# Pairing with a strand and covering a nonpolar surface on uridine phosphorylase

An exposed beta strand poses a double chemical problem: its backbone needs hydrogen-bond partners, while the nonpolar side chains around it need shelter from water. This site on bacterial uridine phosphorylase presents such a strand, with helices on either side.

The target sequence is: MSIHIAAKQGEIADKILLPGDPLRAKFIAENFLEDSVCFNEVRNMFGYTGTYKGERVSVMGTGMGMPSISIYARELIVDYGVKNLFVWELQVH

The starting design, an 88-residue minibinder, is: LLFIAIVKGGYIHLMRIEPENMKPAEVDGEPGLELEPKGSEPYPIPEDIKDPKELKEAIKNAIEEFMNKYPILSSNAILVDLLLDSLQ

Here is the predicted structure of the unmutated complex.
Amino acid sequence: MSIHIAAKQGEIADKILLPGDPLRAKFIAENFLEDSVCFNEVRNMFGYTGTYKGERVSVMGTGMGMPSISIYARELIVDYGVKNLFVWELQVH
Amino acid sequence: LLFIAIVKGGYIHLMRIEPENMKPAEVDGEPGLELEPKGSEPYPIPEDIKDPKELKEAIKNAIEEFMNKYPILSSNAILVDLLLDSLQ
Repeated sequence: MSIHIAAKQGEIADKILLPGDPLRAKFIAENFLEDSVCFNEVRNMFGYTGTYKGERVSVMGTGMGMPSISIYARELIVDYGVKNLFVWELQVH
Repeated sequence: LLFIAIVKGGYIHLMRIEPENMKPAEVDGEPGLELEPKGSEPYPIPEDIKDPKELKEAIKNAIEEFMNKYPILSSNAILVDLLLDSLQ
């Protein structure tokens, strides 16, 4: 486990999609991932691992802005060995 | 490899950060990373697009153009596909 992520080793895929909005992460997992399993609810930053088009992938929120992205990216890369990260932010207004 | 897409101000801002551009840092009192992108490229996404299908296509075209310029991003293709599927 890390400071912001309550996952065990091996619960996070080496490829992760990171919407800024954790509810979008939940929506994606519920509607597009096969056999998704929640690995994080810490601070409502919902995270899930499942299968998409035959590949194991994870999806998790990061919050908005580069400071939050940099905090979560460090934990995912350093503590969980994630290799490919795609961050998606839609900033309204 | 970190791929970032941020939609704001009538643009989608696409950037990539490779491992050599990630350095340990303190961010807002927390352990984080200093992220130095190799470049941030803005692609126009007109703010007056009202049709969700047209908006999705504009986003898709910008992301694909950026990925075609930087083949290293092909390792993130499955994540891009997942995002784009979810925008319907």

Binder strand 1 pairs with the target backbone from Lys83 to Gln91. Binder strands 3 and 4 meet the target helix running from Met66 to Ile77, and binder helix 2 covers the surface around target Leu17, Tyr52 and Phe86. All structures and binding changes here are computed, and none has been checked by measurement. Each step makes its swaps in the best design so far.

## The paired strand and its flanks

Step 1 swaps isoleucine 4 to tyrosine, serine 75 to proline and isoleucine 78 to leucine. Ile4 touches target Met66 and Val87, Ser75 hydrogen-bonds to target Asn84, and Ile78 meets target Tyr52, Lys53 and Glu55. There is reason to expect that these swaps weaken binding. Tyr4 adds a hydrogen bond to target Glu89, and Leu78 trades target Lys53 for Lys15. Pro75 reaches target Phe86 but gives up serine's hydrogen bond, which may be part of the cost.

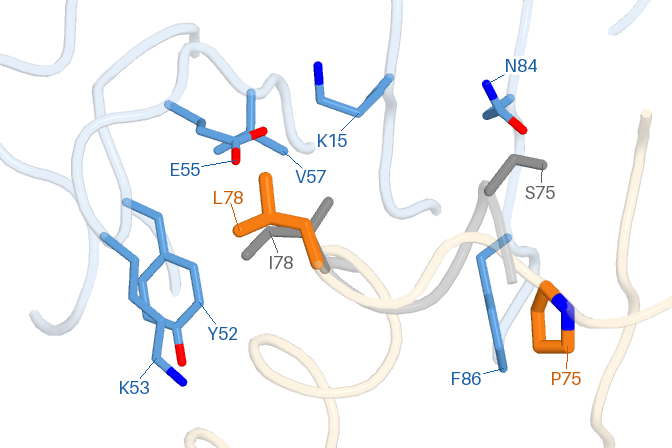
Isoleucine 78 to leucine and serine 75 to proline, with old side chains gray, new ones orange, and target residues including Tyr52, Asn84 and Phe86 blue. Throughout, dashed lines are the polar contacts of just the one model drawn; only those that persist from model to model count as bonds in the text.

Step 2 swaps alanine 5 to methionine and leucine 33 to serine. Ala5 faces target Phe86 and Trp88, while binder Leu33 rests on target Ala73 and Arg74 and pairs its backbone with Ser70. The computed call is that binding is down. Met5 keeps alanine's partners, but Ser33 makes no lasting contact, perhaps being too small and polar to cover the helix.

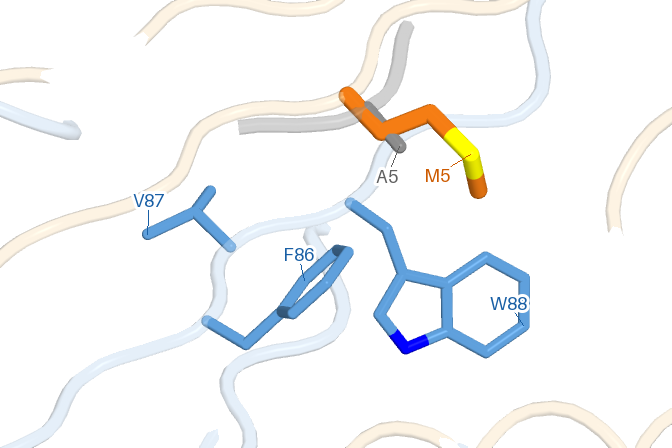
Alanine 5 to methionine, beside target Phe86, Val87 and Trp88.

Step 3 changes phenylalanine 3, which lies against target Phe86, to tryptophan, and leucine 33, on target Ala73 and Arg74, to glutamate. The predicted outcome is a large decline. Trp3 preserves the old contacts, whereas Glu33 disengages and binder Val27 and Glu30 lose contacts too. The positive charge of target Arg74 is apparently not enough to hold a glutamate there.

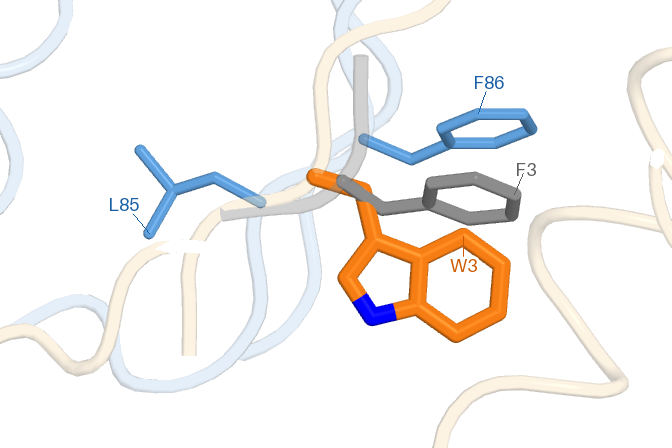
Phenylalanine 3 to tryptophan, beside target Leu85 and Phe86.

Step 4 swaps valine 27 to methionine and serine 86 to valine. Val27 touches target Pro67 and Ile71, and Ser86 touches target Ile28 and Phe32. This variant is predicted to bind worse. Met27 adds target Ser70 and Val86 adds target Trp88, but binder Ala5 and Val7 lose that tryptophan. The new valine may disturb how its ring sits against strand 1.

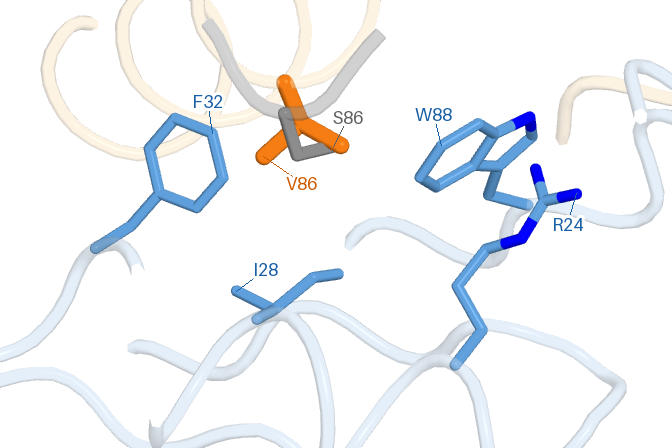
Serine 86 to valine, with target Ile28, Phe32 and Trp88.

Step 5 swaps proline 31 to lysine, glycine 32 to leucine and leucine 33 to arginine. All the old residues contact target Arg74, with Pro31 also on target Ile3 and binder Leu33 on target Ser70 and Ala73. We can expect binding to be neither stronger nor weaker. Lys31 comes free, Leu32 settles on target Met66 and Ser70, and Arg33 only grazes the target. Binder Pro24, Val27 and Glu36 find new partners, so a shifted pose may offset the losses.

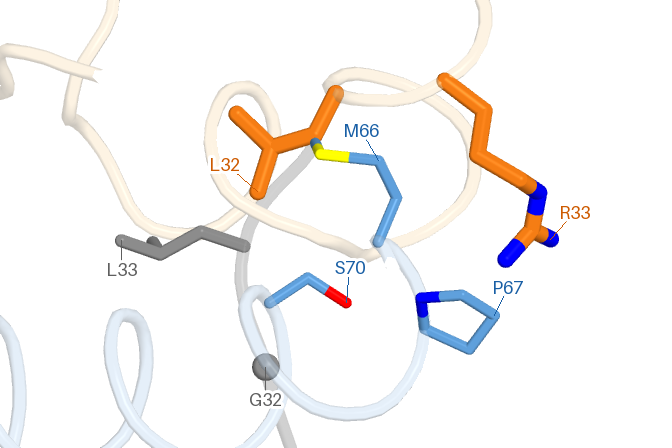
Leucine 33 to arginine and glycine 32 to leucine near target Met66, Pro67 and Ser70, with the old binder laid onto the new pose.

Step 6 swaps leucine 2 to phenylalanine, leucine 33 to valine and leucine 79 to valine. Leu2 touches target Leu85, binder Leu33 sits on the target helix, and Leu79 nestles among target Lys15 to Leu17, Val57 and Asn84 to Phe86. Here the prediction is that binding is sharply down. Phe2 gains target Ala73 and Val87, but Val33 loses Ala73, and Val79 keeps only target Lys15, Leu17 and Phe86. The shorter valines probably leave space unfilled.

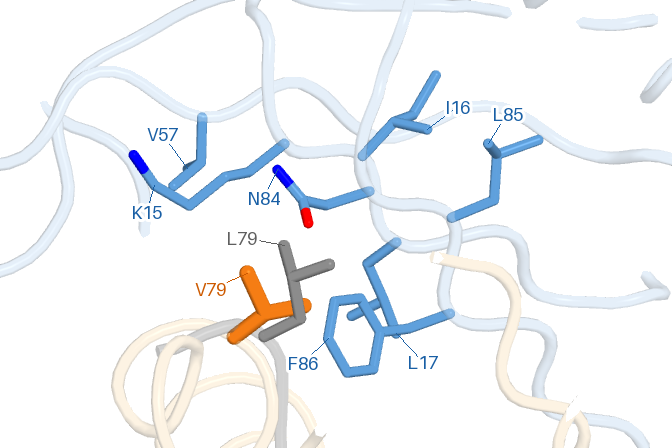
Leucine 79 to valine, among target residues including Leu17, Val57 and Phe86.

## Strand 1 and the target's aromatic rings

Step 7, still working from the starting design, changes leucine 1 to methionine and alanine 5 to leucine. Leu1 pairs its backbone with target Lys83 and Leu85, and Ala5 touches target Phe86 and Trp88. The predicted outcome is an improvement, and this becomes the best design so far. Both positions keep their partners. Binder Asn76 and Ile78 gain target Asn84 and Lys15 respectively, while some contacts elsewhere lapse. These changes do not clearly explain the gain or assign it to either swap.

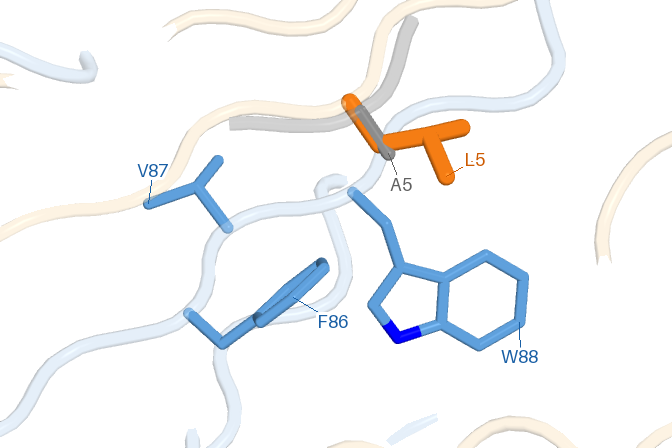
Alanine 5 to leucine, beside target Phe86, Val87 and Trp88.

Step 8 swaps methionine 1 to leucine, leucine 5 to alanine and lysine 8 to glutamate. Met1 and Leu5 lie along the target strand, while Lys8 now has no stable partner. The variant is predicted to bind worse. The backbone pairing holds, and Glu8 touches target Gln91. Undoing the previous step could account for the decline, so the glutamate's own effect is uncertain.

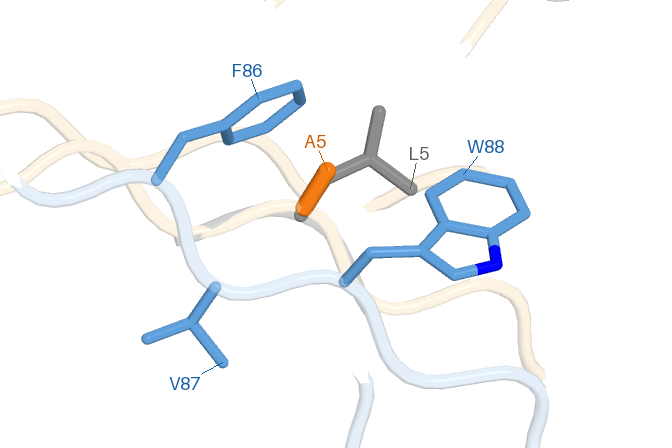
Leucine 5 to alanine, beside target Phe86, Val87 and Trp88.

Step 9 swaps leucine 5 to tyrosine and valine 7 to phenylalanine. Leu5 lies on target Phe86 and Trp88, and Val7 on target Leu90. There is reason to expect much weaker binding. The new rings keep those partners and the strand stays paired, so the contacts offer no explanation. Crowding between large rings on the same face of the strand is one possibility.

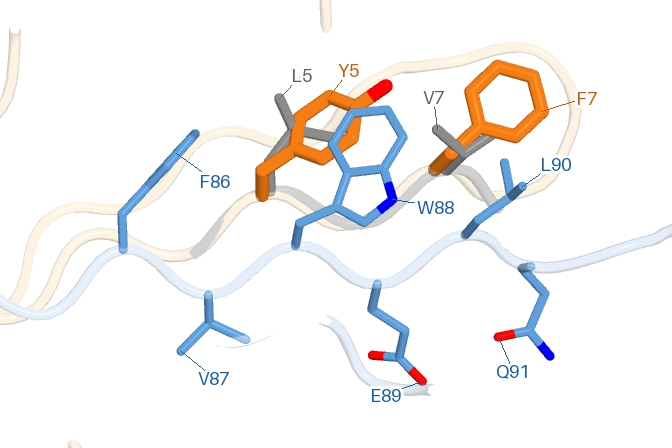
Leucine 5 to tyrosine and valine 7 to phenylalanine, along target Phe86 to Gln91.

## The binder's sheet and the neighboring target helix

Step 10 swaps leucine 33 to phenylalanine and asparagine 76 to tyrosine. Binder Leu33 touches target Ala73 and Arg74, and Asn76 touches target Asn84. The computed call is that binding is flat. Phe33 keeps leucine's partners and adds a hydrogen bond to target Ser70. Tyr76 spreads over target Asn84 to Phe86 and hydrogen-bonds to the Leu85 backbone. Extra contacts, it seems, need not bring a net gain, and neither swap is kept.

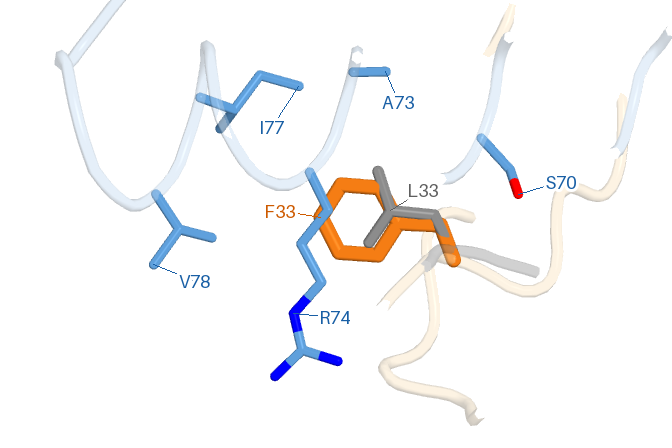
Leucine 33 to phenylalanine, with target Ser70, Ala73 and Arg74.

Step 11 changes lysine 8, which lacks a regular partner, to histidine, and leucine 33, on target Ala73 and Arg74, to phenylalanine. The predicted outcome is no change. His8 also stays free, while Phe33 bonds to target Ser70 through its backbone and extends to Ile77. The ring probably does much the same job as leucine.

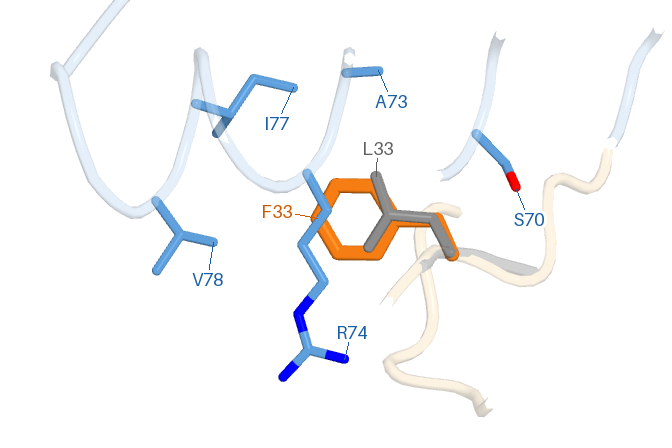
Leucine 33 to phenylalanine, with target Ala73, Arg74 and Ile77.

Step 12 swaps phenylalanine 3 to tyrosine and glutamate 30 to glutamine. Phe3 touches target Phe86, and Glu30 touches target His4 and Ile71. This variant is predicted to bind about as well. The contacts are unchanged, suggesting that neither the added hydroxyl nor the lost charge matters much.

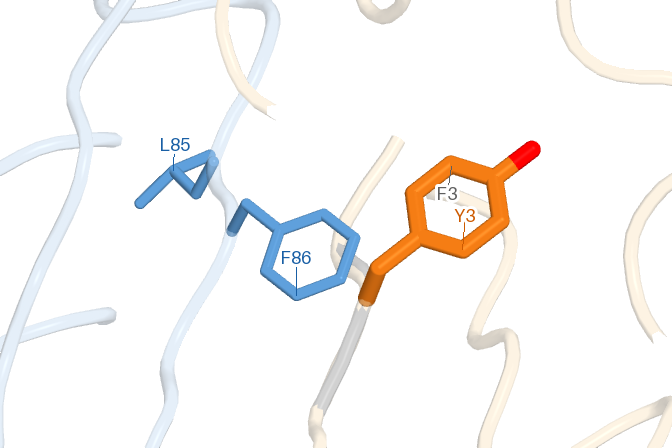
Phenylalanine 3 to tyrosine, beside target Leu85 and Phe86.

Step 13 swaps isoleucine 4 to tryptophan, lysine 8 to threonine and methionine 67 to alanine. Ile4 rests on target Met66 and Val87, Lys8 is free, and binder Met67 just brushes target Phe86. We can expect these swaps to weaken binding. Trp4 adds target Ile69 and a hydrogen bond to Glu89, as Tyr4 did, while Thr8 and Ala67 make no lasting contact. A large ring may fit poorly at position 4, or trimming Met67 may loosen the binder's own fold.

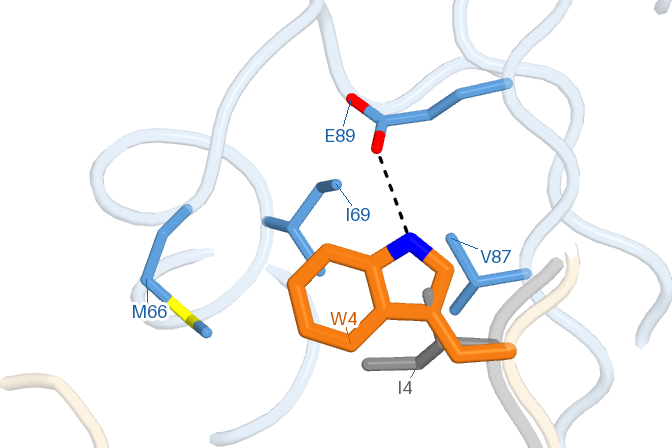
Isoleucine 4 to tryptophan, with target Met66, Ile69, Val87 and Glu89.

Step 14 swaps lysine 8 to glutamate, proline 31 to valine and glycine 32 to glutamine. Lys8 is unengaged, Pro31 touches target Ile3 and Arg74, and the Gly32 backbone hydrogen-bonds to that arginine. The prediction is that binding is far down. Glu8 meets target Gln91, Val31 loses target Ile3, and Gln32 touches target Ile71 without the bond to Arg74. Binder Val27 leaves the helix too. Proline and glycine likely set a local backbone shape, and unlike in step 5, the surrounding residues gain nothing when it changes.

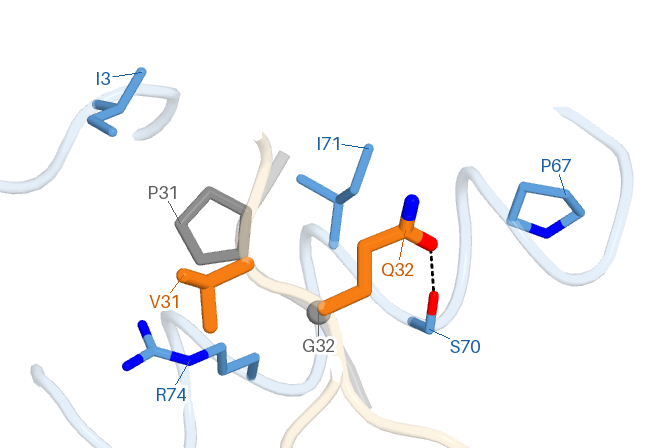
Glycine 32 to glutamine and proline 31 to valine, near target Ile3, Ile71 and Arg74.

## Helix 2 and the strands around the central pairing

Step 15 changes phenylalanine 3 to leucine and leucine 83 to arginine. Both old residues touch target Phe86, and Leu83 also meets target Leu17 and Trp88. The predicted outcome is a decline. Those contacts persist, but Arg83 comes close to target Arg24. Placing a positive charge among nonpolar groups and beside another positive charge is plausibly costly.

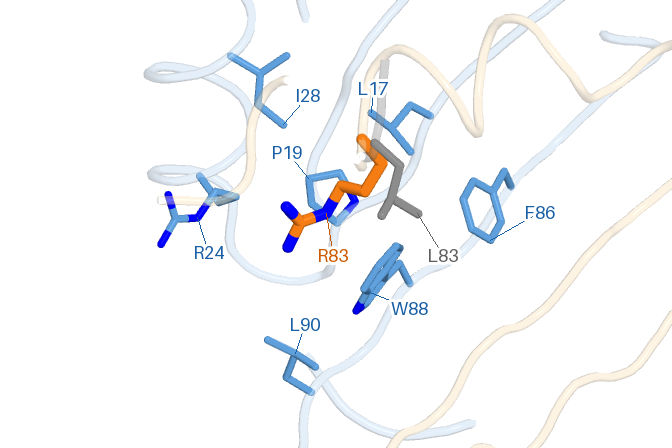
Leucine 83 to arginine, with target Leu17, Arg24, Phe86 and Trp88.

Step 16 swaps leucine 33, on target Ala73 and Arg74, to threonine, and leucine 83, on target Leu17, Phe86 and Trp88, to methionine. The variant is expected to bind worse. Met83 keeps leucine's partners, although binder Leu5 loses target Trp88. Thr33 gains target Ser70 but loses Ala73, so a short, branched side chain may again lack the reach.

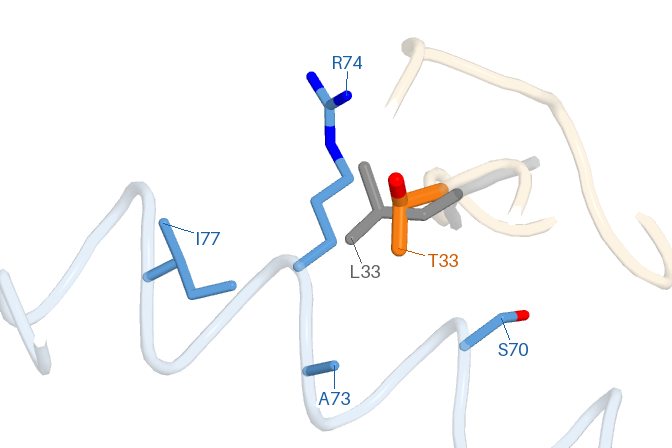
Leucine 33 to threonine, with target Ser70, Ala73 and Arg74.

Step 17 swaps leucine 5 to alanine, lysine 8 to histidine and asparagine 76 to tyrosine. Leu5 lies on target Phe86 and Trp88, Lys8 is free, and Asn76 touches target Asn84. There is reason to expect stronger binding, and this becomes the best design so far. Ala5 keeps both rings, His8 meets target Gln91, and Tyr76 again covers target Asn84 to Phe86 and bonds to the Leu85 backbone. Binder Ile6 and Val7 regain target Glu89 and Trp88 respectively. Alanine may let the strand settle while tyrosine braces it. Each swap has appeared before without a predicted gain, so the credit belongs to the combination.

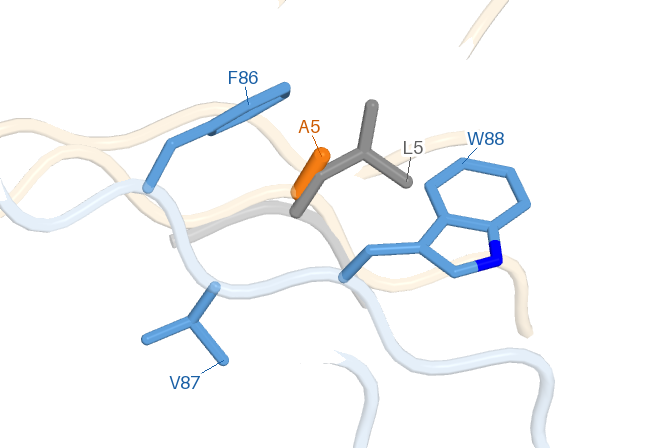
Leucine 5 to alanine, with target Phe86, Val87 and Trp88.

Step 18 swaps valine 7 to arginine and glycine 32 to tryptophan. Val7 touches target Trp88 and Leu90, and Gly32 hydrogen-bonds to target Arg74. The computed call is that binding is down. Arg7 loses Trp88, and Trp32 exchanges the bond to Arg74 for contact with target Pro67, Ser70 and Ile71. The bulky ring seems to displace binder Val27 from surface it already covered.

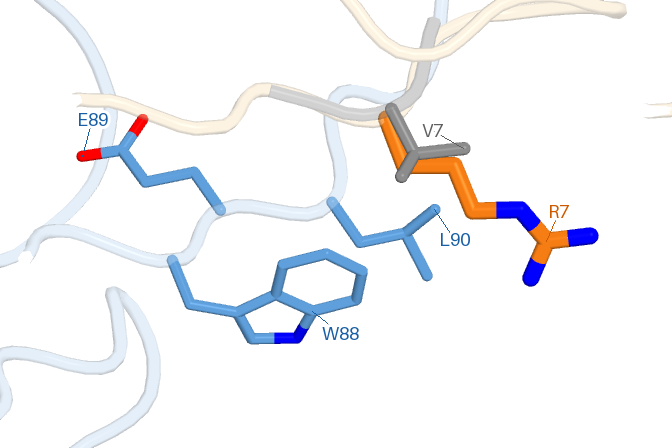
Valine 7 to arginine, beside target Trp88, Glu89 and Leu90.

Step 19 changes aspartate 28 to asparagine and leucine 33 to phenylalanine. Asp28, in a binder loop, skims target Pro67, and binder Leu33 contacts target Ser70, Ala73 and Arg74. The predicted outcome is no change. Asn28 stays peripheral and Phe33 keeps the same partners, again suggesting that the ring can stand in for leucine.

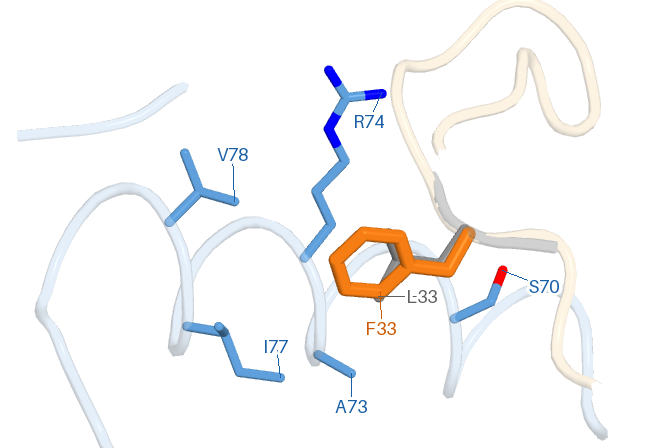
Leucine 33 to phenylalanine, beside target Ser70, Ala73 and Arg74.

## The interface as a whole

The best design overall comes from step 17 and is predicted to bind better than the start, with a confidently modelled interface. It carries leucine 1 to methionine, lysine 8 to histidine and asparagine 76 to tyrosine, while position 5 is back to alanine.

Its sequence is: MLFIAIVHGGYIHLMRIEPENMKPAEVDGEPGLELEPKGSEPYPIPEDIKDPKELKEAIKNAIEEFMNKYPILSSYAILVDLLLDSLQ

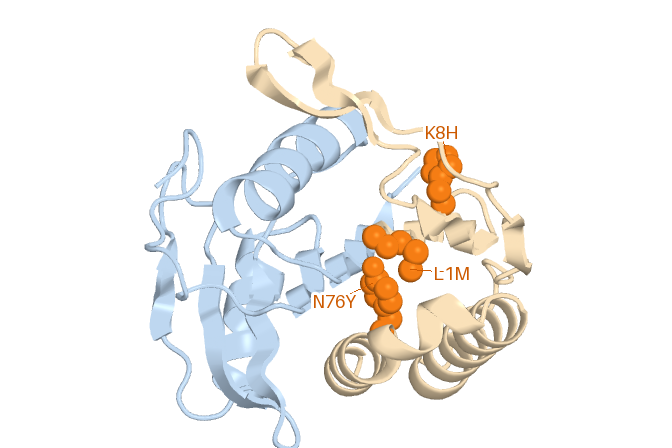
The final complex, with the target pale blue, the binder pale orange, and side chains that differ from the start as orange spheres.

Because the swaps come in groups, preferences at single positions remain inferences. The predictions favor a binder strand whose residues 1, 3, 5 and 7 pair with the target backbone from Lys83 to Gln91. Phenylalanine or tyrosine suits position 3, isoleucine position 4, alanine or leucine position 5, and valine position 7. On binder helix 2, they favor leucines at 79 and 83 to cover target Leu17 and Phe86, and Tyr76 when it comes with Ala5 and His8. Against the target helix, they favor keeping binder Pro31 and Gly32, followed by leucine or phenylalanine at 33, although a rearranged segment carrying Arg33 does about as well.

The predictions argue against large rings at binder position 4 or at 5 and 7 together, short or acidic side chains at 33, a shorter one at 79, and a positive charge at 83 near target Arg24. Above all, they favor preserving the backbone pairing and flanking it with nonpolar side chains sized to fit, without displacing contacts already in place.